# Editing an antibody Fv against a Mucilaginibacter response regulator

The starting design is an antibody Fv that sits across helices and neighbouring loops of its target, a response regulator from Mucilaginibacter.

Target: MQESIFESDRFAMKKLIFIDDSPLDHFILKRILNKYNLAYEINCTANAEEVIGFLEKNRLNRALLPDVILLDIYMPEFNGWQFLEKVQRIYPNLSKPFKLYILSSSINPKDIDHAKQYNCVKSFVFKPITKEVLERLVDEEISEVK

Starting design: VH: QVQLTESGPGLVAPSQSLSITCTVSGFSLTDYGVHWVRQPPGKGLEWLVVIFADGFTLYNSALKSRLSISKDNSKSQVFLKMNSLQTDDTAMYYCARFGPMQYWGQGTTLTVSS VL: DIELTQSPATLSVTPGDSVSLSCRASQSVSSSLHWYQQKSHESPRLLIKYASSLESGIPSRFSGSGSGTDFTLSINSVETEDFGMYFCQQMYSEHTTFGGGTKLEIK

The two are predicted to dock like this:
């Protein structure tokens, strides 16, 4: 019953990078995405600097670049604002733009206002990761098809 | 309006098996997972197992060989089975909705005694 | 498994006092730490989720702070209804764990 549908290349696979240091959050995301039969190729990592290097190296390779980044900006000993500054510098030069969503455990109006400075940031979403959160993410992907 | 209710045998002899049921209302088991947590008399809380909405399970590794969890989505019921009961399995057994545990059942007492 | 150490084990106070309860994790749990109250013969009640988010319906005298390994539950001006056990819980790892608890009792 626990078959992975995210490994099927027969659907138009979208690439998702989840930057979060919680093994349980990785599990939750994978379970919910599997339940909705979403065609995402998922890469979960706690290493934001490796993601920056990956984006820079592959900036001209549309097939390797992600479609969505989910970022837990509040990981301990992680400067998420510095990460977003680096992404903002790279972003205009990517051959395929991605949507970045910031995962947060609470509402902080200063952080929401601060995030508006970064054109790569699509929106904030709040923990816990639920089907409602992911349905909104999926619906936005669908509704943006022209 | 969310409610969880545990039911079980109350008293069981050592070496027997526990079977307890969590009946839920106000949410669907296809949308939320359910934890089982126990509390021995006068002691703290011990997590046992979770079953996720999609049916995947995670077990407390120390108890995994003795535990199984299943559910019936259409009946809104989660079933916990524990084998080879010992007297130190005596505890209050709670079910709680997955996520931060906002919703708990009232608990059901299990006493393991010869 | 991630061990949560709560201190003090017992805290005796007079209603009106302000108090802080500590929870220390053996490794980082990010902000995936929740606080519960348990009164005698009752189920646990969620107070604070994700270290600092007050649960709906919980009095504003309760607050939480911290991230990583060091977390604090604060009660501003303790009321008689606040006496009981307080537990922290990490939901960072696949094996969620609880702290041993702090008993808040009337002096």
């Amino acid at each position: 019953m626990q078959e992975s549908i995210f490994e099927s290349d027969r659907f138009a696979m979208k690439k998702l990078i989840f930057i979060d240091d919680s093994p349980l959050d990785h599990f939750i995301l994978k379970r919910i995405l599997n339940k909705y039969n979403l065609a995402y190729e998922i890469n979960c990592t706690a290493n934001a600097e490796e993601v920056i290097g990956f984006l820079e190296k592959n900036r001209l390779n549309r097939a390797l670049l992600p479609d969505v980044i989910l970022l837990d900006i509040y990981m301990p000993e992680f400067n998420g604002w510095q990460f977003l500054e680096k992404v903002q510098r790279i972003y205009p030069n990517l051959s395929k733009p991605f949507k970045l969503y910031i995962l947060s455990s609470s509402i902080n109006p200063k952080d929401i206002d601060h995030a508006k400075q970064y054109n790569c940031v699509k929106s904030f979403v709040f923990k816990p990761i639920t089907k409602e959160v992911l349905e909104r993410l999926v619906d936005e992907e669908i509704s943006e098809v022209k | 309006q969310v409610q969880l209710t545990e039911s079980g045998p109350g008293l069981v002899a050592p070496s027997q098996s526990l079977s307890i049921t969590c009946t839920v209302s106000g949410f669907s088991l296809t949308d939320y997972g359910v934890h089982w947590v126990r509390q021995p008399p006068g002691k703290g809380l011990e997590w046992l197992v979770v079953i996720f909405a999609d049916g995947f399970t995670l077990y407390n590794s120390a108890l995994k060989s003795r535990l199984s969890i299943s559910k019936d989505n259409s009946k809104s019921q989660v079933f916990l089975k524990m084998n080879s009961l010992q007297t130190d399995d005596t505890a209050m057994y709670y079910c709680a909705r997955f996520g931060p545990m906002q919703y708990w059942g009232q608990g059901t007492t299990l006493t393991v005694s010869s | 498994d991630i061990e949560l150490t709560q201190s003090p084990a017992t805290l005796s106070v007079t209603p009106g006092d302000s108090v802080s309860l500590s929870c220390r994790a053996s490794q980082s749990v990010s902000s995936s730490l929740h606080w519960y109250q348990q009164k005698s013969h009752e189920s646990p009640r969620l107070l604070i989720k994700y270290a600092s988010s007050l649960e709906s319906g919980i009095p504003s005298r309760f607050s939480g702070s911290g991230s990583g390994t060091d977390f604090t539950l604060s009660i501003n001006s303790v009321e008689t209804e606040d006496f009981g056990m307080y537990f922290c819980q990490q939901m960072y790892s696949e094996h969620t764990t609880f702290g041993g608890g702090t008993k808040l009792e009337i002096k």

Numbering is sequential along each chain. Heavy-chain F52, F56 and L58 gather around target F27, while heavy-chain D54 and D31 form salt bridges with target R31 and K131, respectively. Light-chain Y92 lies along target D21 to L24, and light-chain Y50 rests against target S105, K127 and P128.

All structures and outcomes are computed rather than measured, with each effect judged by comparing predicted interfaces. Each round edits the parent sequence, the best design so far.

## Round 1

Problem: Light-chain M91 rests against target L24. What does M91→N do?

Solution: The edit is expected to reduce affinity. No reliable pose emerges, but a short, polar asparagine is plausibly a poor partner for leucine.

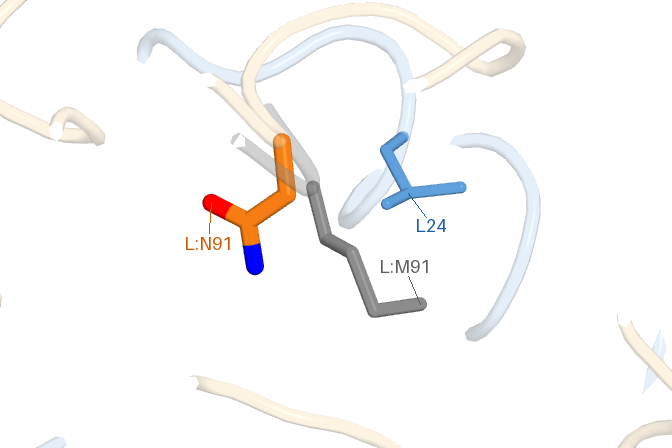
Light-chain M91→N beside target L24, with the old side chain gray, the new one orange and target residues blue. Throughout, dashed lines are the polar contacts of just the one model drawn; the description keeps to bonds found in a majority of the models.

## Round 2

Problem: Light-chain S32 has no consistent contact with the target. How does S32→Y fare?

Solution: Predicted binding is about unchanged, so the edit is not kept. The tyrosine hydrogen-bonds to target D20, D25, D72 and K127 and lies against S22 and D25. However, light-chain Y50 loses target P128 and light-chain M91 loses target L24, which may offset the gain.

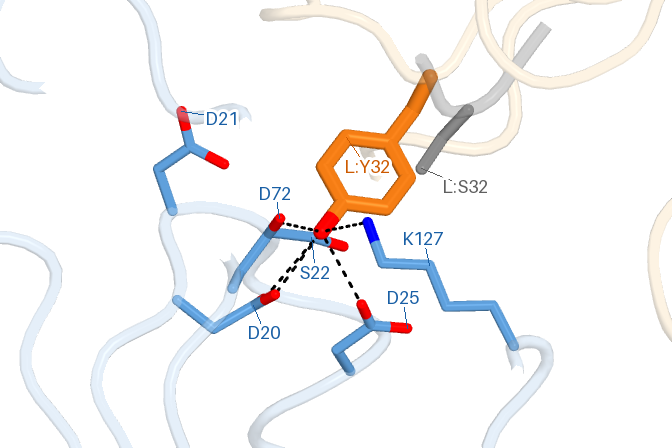
Light-chain S32→Y with target D20, D21, S22, D25, D72 and K127.

## Round 3

Problem: What if light-chain M91, the neighbour of target L24, takes the edit M91→R?

Solution: The modelled interface deteriorates. The pose is uncertain, but with both arginine and asparagine faring poorly, this position seems to prefer a nonpolar side chain.

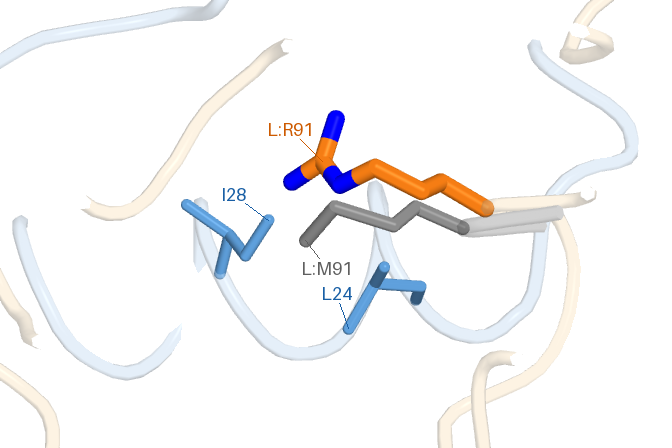
Light-chain M91→R near target L24 and I28.

## Round 4

Problem: Light-chain S30 touches target P76, in a loop. What follows from S30→I?

Solution: This edit is expected to hurt. The variant cannot be placed with confidence, so it is only a guess that branched, nonpolar isoleucine fits poorly where serine sits.

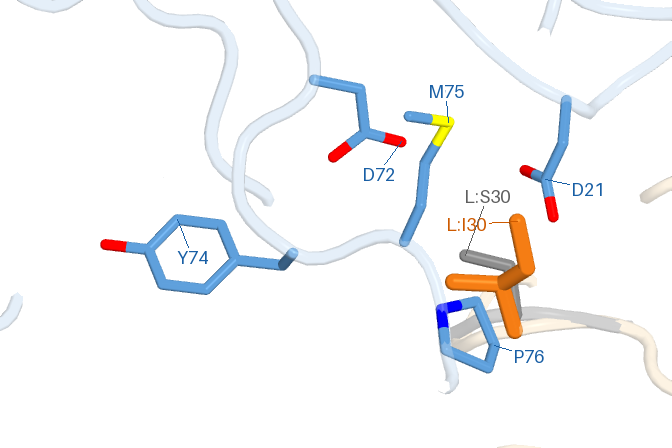
Light-chain S30→I, laid onto the earlier design's pose, with target D21, D72, Y74, M75 and P76.

## Round 5

Problem: Heavy-chain T30 hydrogen-bonds through its backbone to target K35. What is the effect of T30→R?

Solution: Arginine is predicted to diminish binding. There is no dependable pose to inspect, though added positive charge near a lysine could be unfavorable.

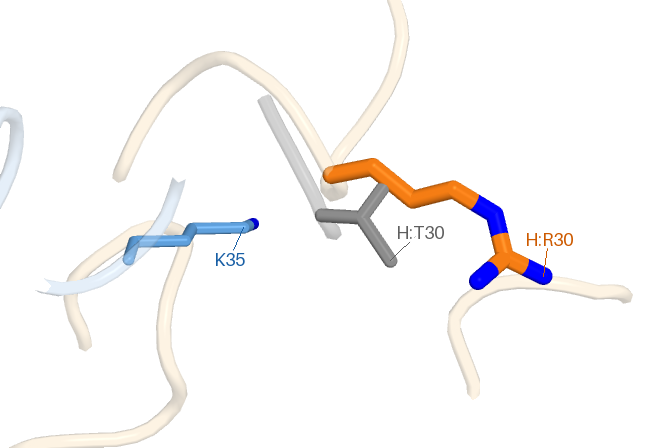
Heavy-chain T30→R beside target K35.

## Round 6

Problem: Heavy-chain D31 forms a salt bridge with target K131. Does D31→S change anything?

Solution: Expected affinity stays about level, and the parent sequence stands. Serine cannot form a salt bridge, which suggests this one is dispensable, although the variant's pose is unresolved.

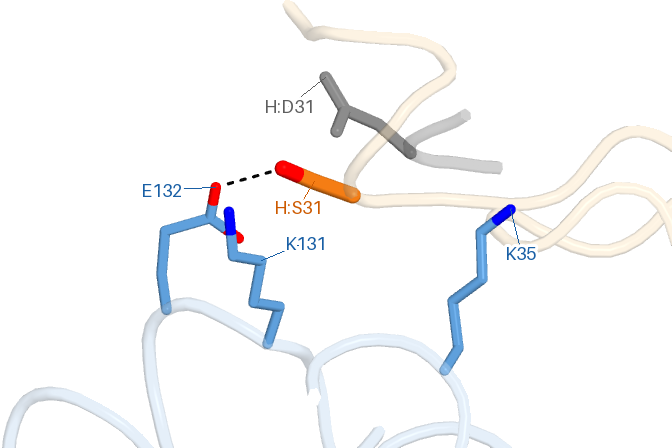
Heavy-chain D31→S with target K35, K131 and E132.

## Round 7

Problem: Heavy-chain F56 lies against F27 and R31 on a target helix. How does F56→L compare?

Solution: Leucine is predicted to destabilize the complex. Its placement is unclear, but a flat aromatic ring may cover the phenylalanine and arginine better.

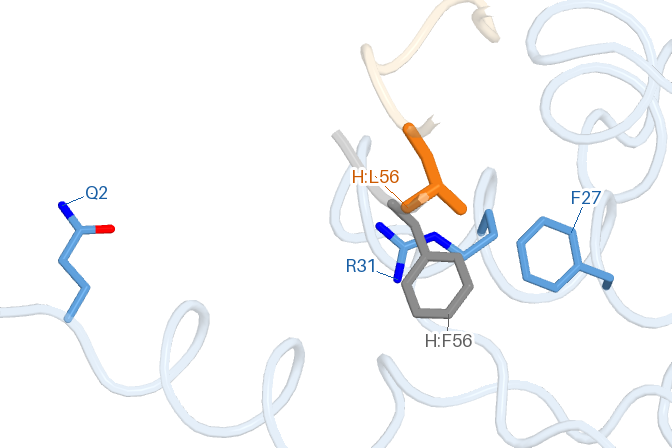
Heavy-chain F56→L with target Q2, F27 and R31.

## Round 8

Problem: Light-chain S31 has no regular partner on the target. What comes of S31→Y?

Solution: The edit is expected to enhance affinity and joins the parent sequence. The ring settles against target Y74, M75 and P76, probably covering loop surface beyond serine's reach. Elsewhere, light-chain S53 shifts its hydrogen bonding around target S105 and S106, the backbone of heavy-chain A53 bonds to target K35, and light-chain Y50 loses target P128.

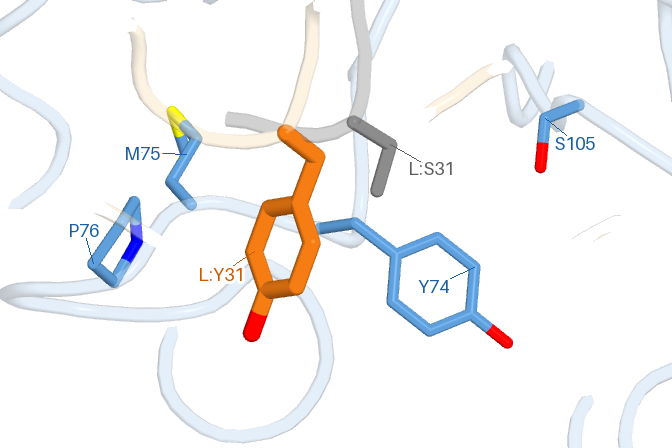
Light-chain S31→Y with target Y74, M75, P76 and S105.

## Round 9

Problem: With light-chain Y31 in place, the adjacent S32 just grazes target S22. What does S32→Y do in this setting?

Solution: The modelled interface improves, and the edit is carried forward. Light-chain Y32 again hydrogen-bonds to target D20, D25, D72 and K127, and light-chain Y31 now touches and bonds to D72. Heavy-chain backbone bonds to target K35 and Y36 disappear. Since the same edit is neutral in round 2, its benefit appears to depend on the neighbouring tyrosine.

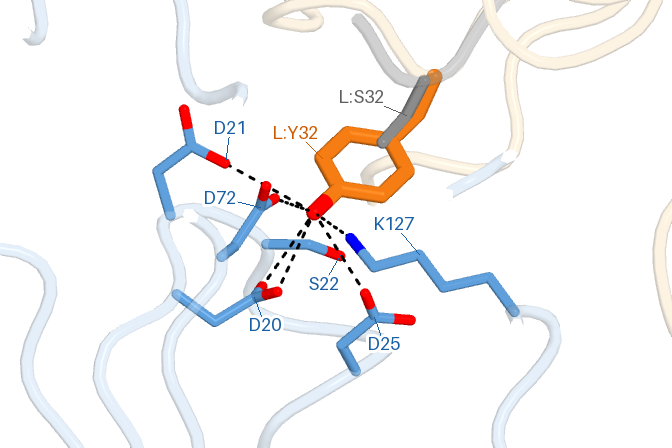
Light-chain S32→Y among target D20, D21, S22, D25, D72 and K127.

## Round 10

Problem: Heavy-chain P100 meets target P128. What happens with P100→I?

Solution: Predicted binding hardly moves, so proline stays. Isoleucine only brushes target P128, and heavy-chain F52 loses target I28, suggesting that neither contact is decisive.

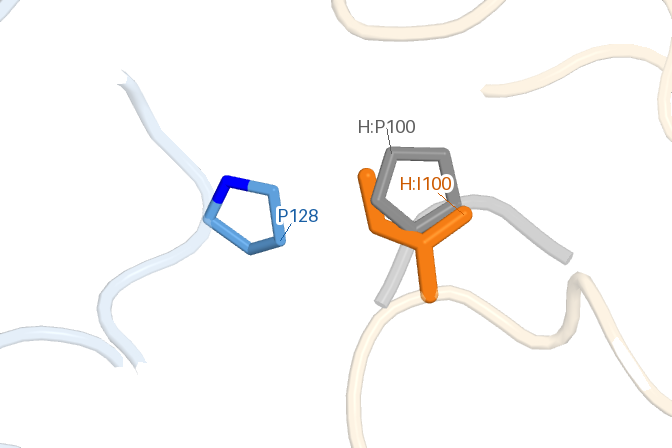
Heavy-chain P100→I beside target P128.

## Round 11

Problem: Light-chain Y32 bonds to target D20, D25, D72 and K127. How does the complex respond to Y32→A?

Solution: The edit is predicted to diminish binding. Alanine makes no lasting contact, and light-chain Y31 loses its hold on target D72. The tyrosine at position 32 thus seems to support its neighbour as well as making its own bonds.

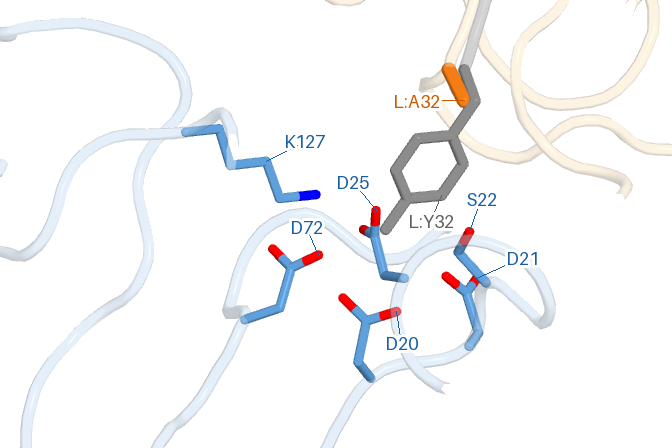
Light-chain Y32→A with target D20, D21, S22, D25, D72 and K127.

## Round 12

Problem: Besides its hydrogen bonds, light-chain Y32 leans on target S22 and D25. What does the polar replacement Y32→N give?

Solution: Asparagine is expected to reduce affinity. It merely skims target D21, S22, D25 and K127, while light-chain Y31 loses its bonds to target D72 and K127. Polarity alone appears insufficient without tyrosine's reach.

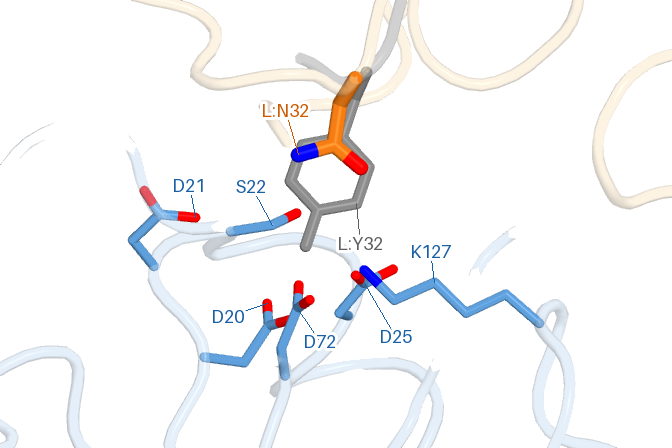
Light-chain Y32→N with target D20, D21, S22, D25, D72 and K127.

## Round 13

Problem: Heavy-chain A53 makes no persistent target contact. What is the result of A53→Q?

Solution: Glutamine is predicted to boost binding and enters the parent sequence. It touches target R31 and I32 only lightly, which hardly explains the result. The benefit may be indirect: heavy-chain D54 gains packing against target R31, heavy-chain F98 reaches target L24, and the backbone of heavy-chain T30 bonds to target K131, although heavy-chain F52 loses target I28.

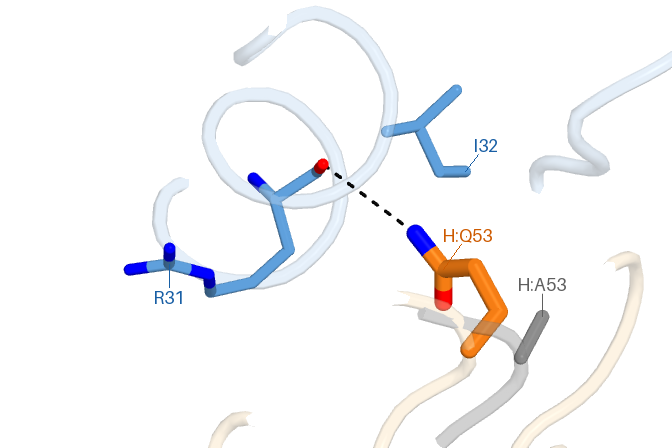
Heavy-chain A53→Q near target R31 and I32.

## Round 14

Problem: Light-chain S53 hydrogen-bonds to the backbone of target S105. Does S53→T matter?

Solution: The modelled interface is about as good as before, and serine remains. Threonine bonds to target S105 and touches S106, so either small hydroxyl side chain seems to serve.

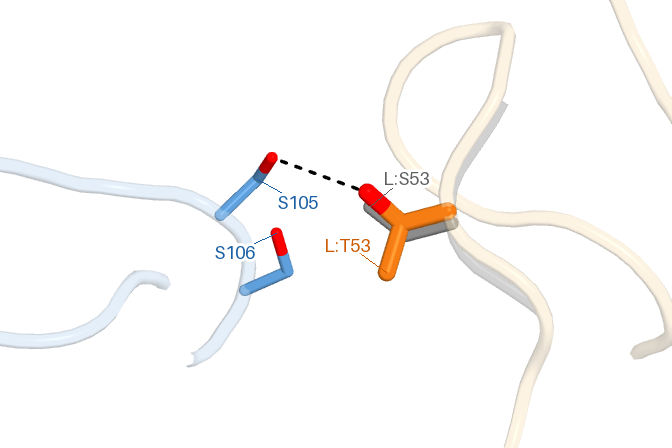
Light-chain S53→T beside target S105 and S106.

## Round 15

Problem: Heavy-chain F52 sits against target F27. How does F52→L fare?

Solution: Leucine is expected to hurt. It touches both F27 and I28 on the target, and heavy-chain Y32 gains target T130, so the contacts alone do not explain the decline. Ring-to-ring packing with F27 may be what is missing.

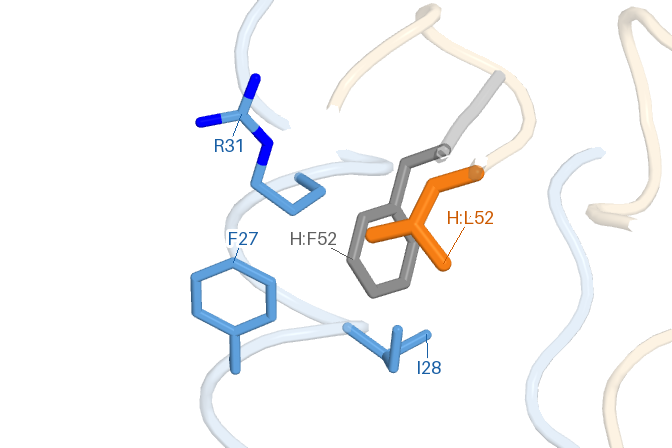
Heavy-chain F52→L with target F27, I28 and R31.

## Round 16

Problem: Heavy-chain F56 still covers target F27 and R31. What does F56→Y do?

Solution: Expected affinity is essentially the same, so phenylalanine is retained. Tyrosine keeps both contacts. Together with round 7, this suggests that the ring matters and the hydroxyl adds little.

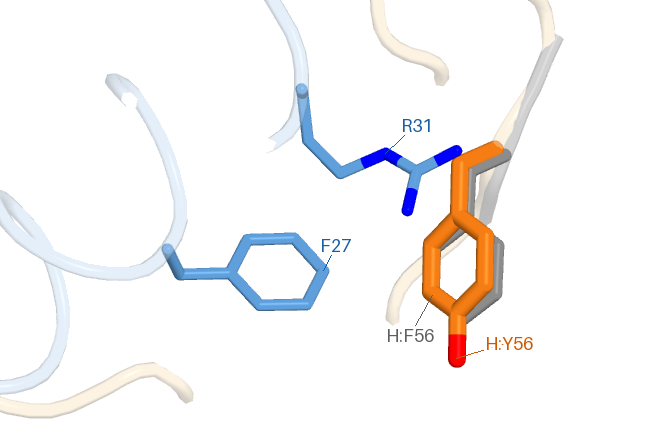
Heavy-chain F56→Y with target F27 and R31.

## The resulting design

The best design carries light-chain S31→Y + light-chain S32→Y + heavy-chain A53→Q. Together these edits are expected to enhance affinity greatly over the start, though confidence in the predicted interface is only moderate.

Final design: VH: QVQLTESGPGLVAPSQSLSITCTVSGFSLTDYGVHWVRQPPGKGLEWLVVIFQDGFTLYNSALKSRLSISKDNSKSQVFLKMNSLQTDDTAMYYCARFGPMQYWGQGTTLTVSS VL: DIELTQSPATLSVTPGDSVSLSCRASQSVSYYLHWYQQKSHESPRLLIKYASSLESGIPSRFSGSGSGTDFTLSINSVETEDFGMYFCQQMYSEHTTFGGGTKLEIK

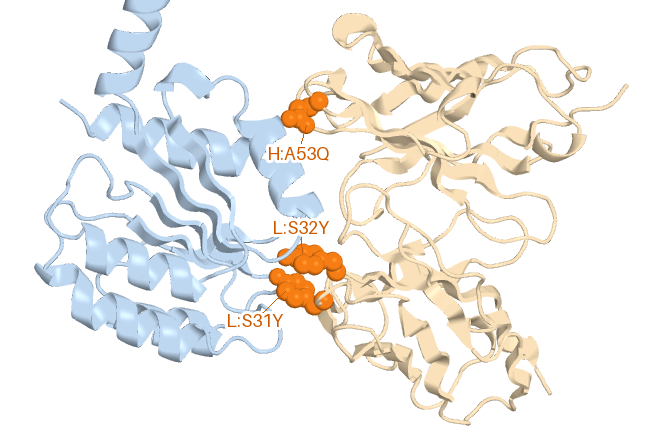
The whole final complex, with the target pale blue, the binder pale orange and side chains that differ from the start as orange spheres.

## What this target wants from a binder

The predictions favor paired tyrosines at light-chain positions 31 and 32. The first covers the target loop around D72 and P76, and the second reaches the polar cluster of target D20, D21, D25, D72 and K127, helping only once the first is present.

Along the target helix, they favor aromatic rings at heavy-chain 52 and 56 against target F27, nonpolar methionine at light-chain 91 against target L24, and glutamine at heavy-chain 53 near target R31. Heavy-chain D54, L58 and F98 and light-chain Y50 and Y92 also line the modelled interface, but no edit tests them. Heavy-chain 31 and 100 and light-chain 53 each tolerate the replacement tried.

The predictions disfavor leucine at heavy-chain 52 or 56, short side chains at light-chain 32 once the neighbouring tyrosine is in place, asparagine or arginine at light-chain 91, isoleucine at light-chain 30 and arginine at heavy-chain 30.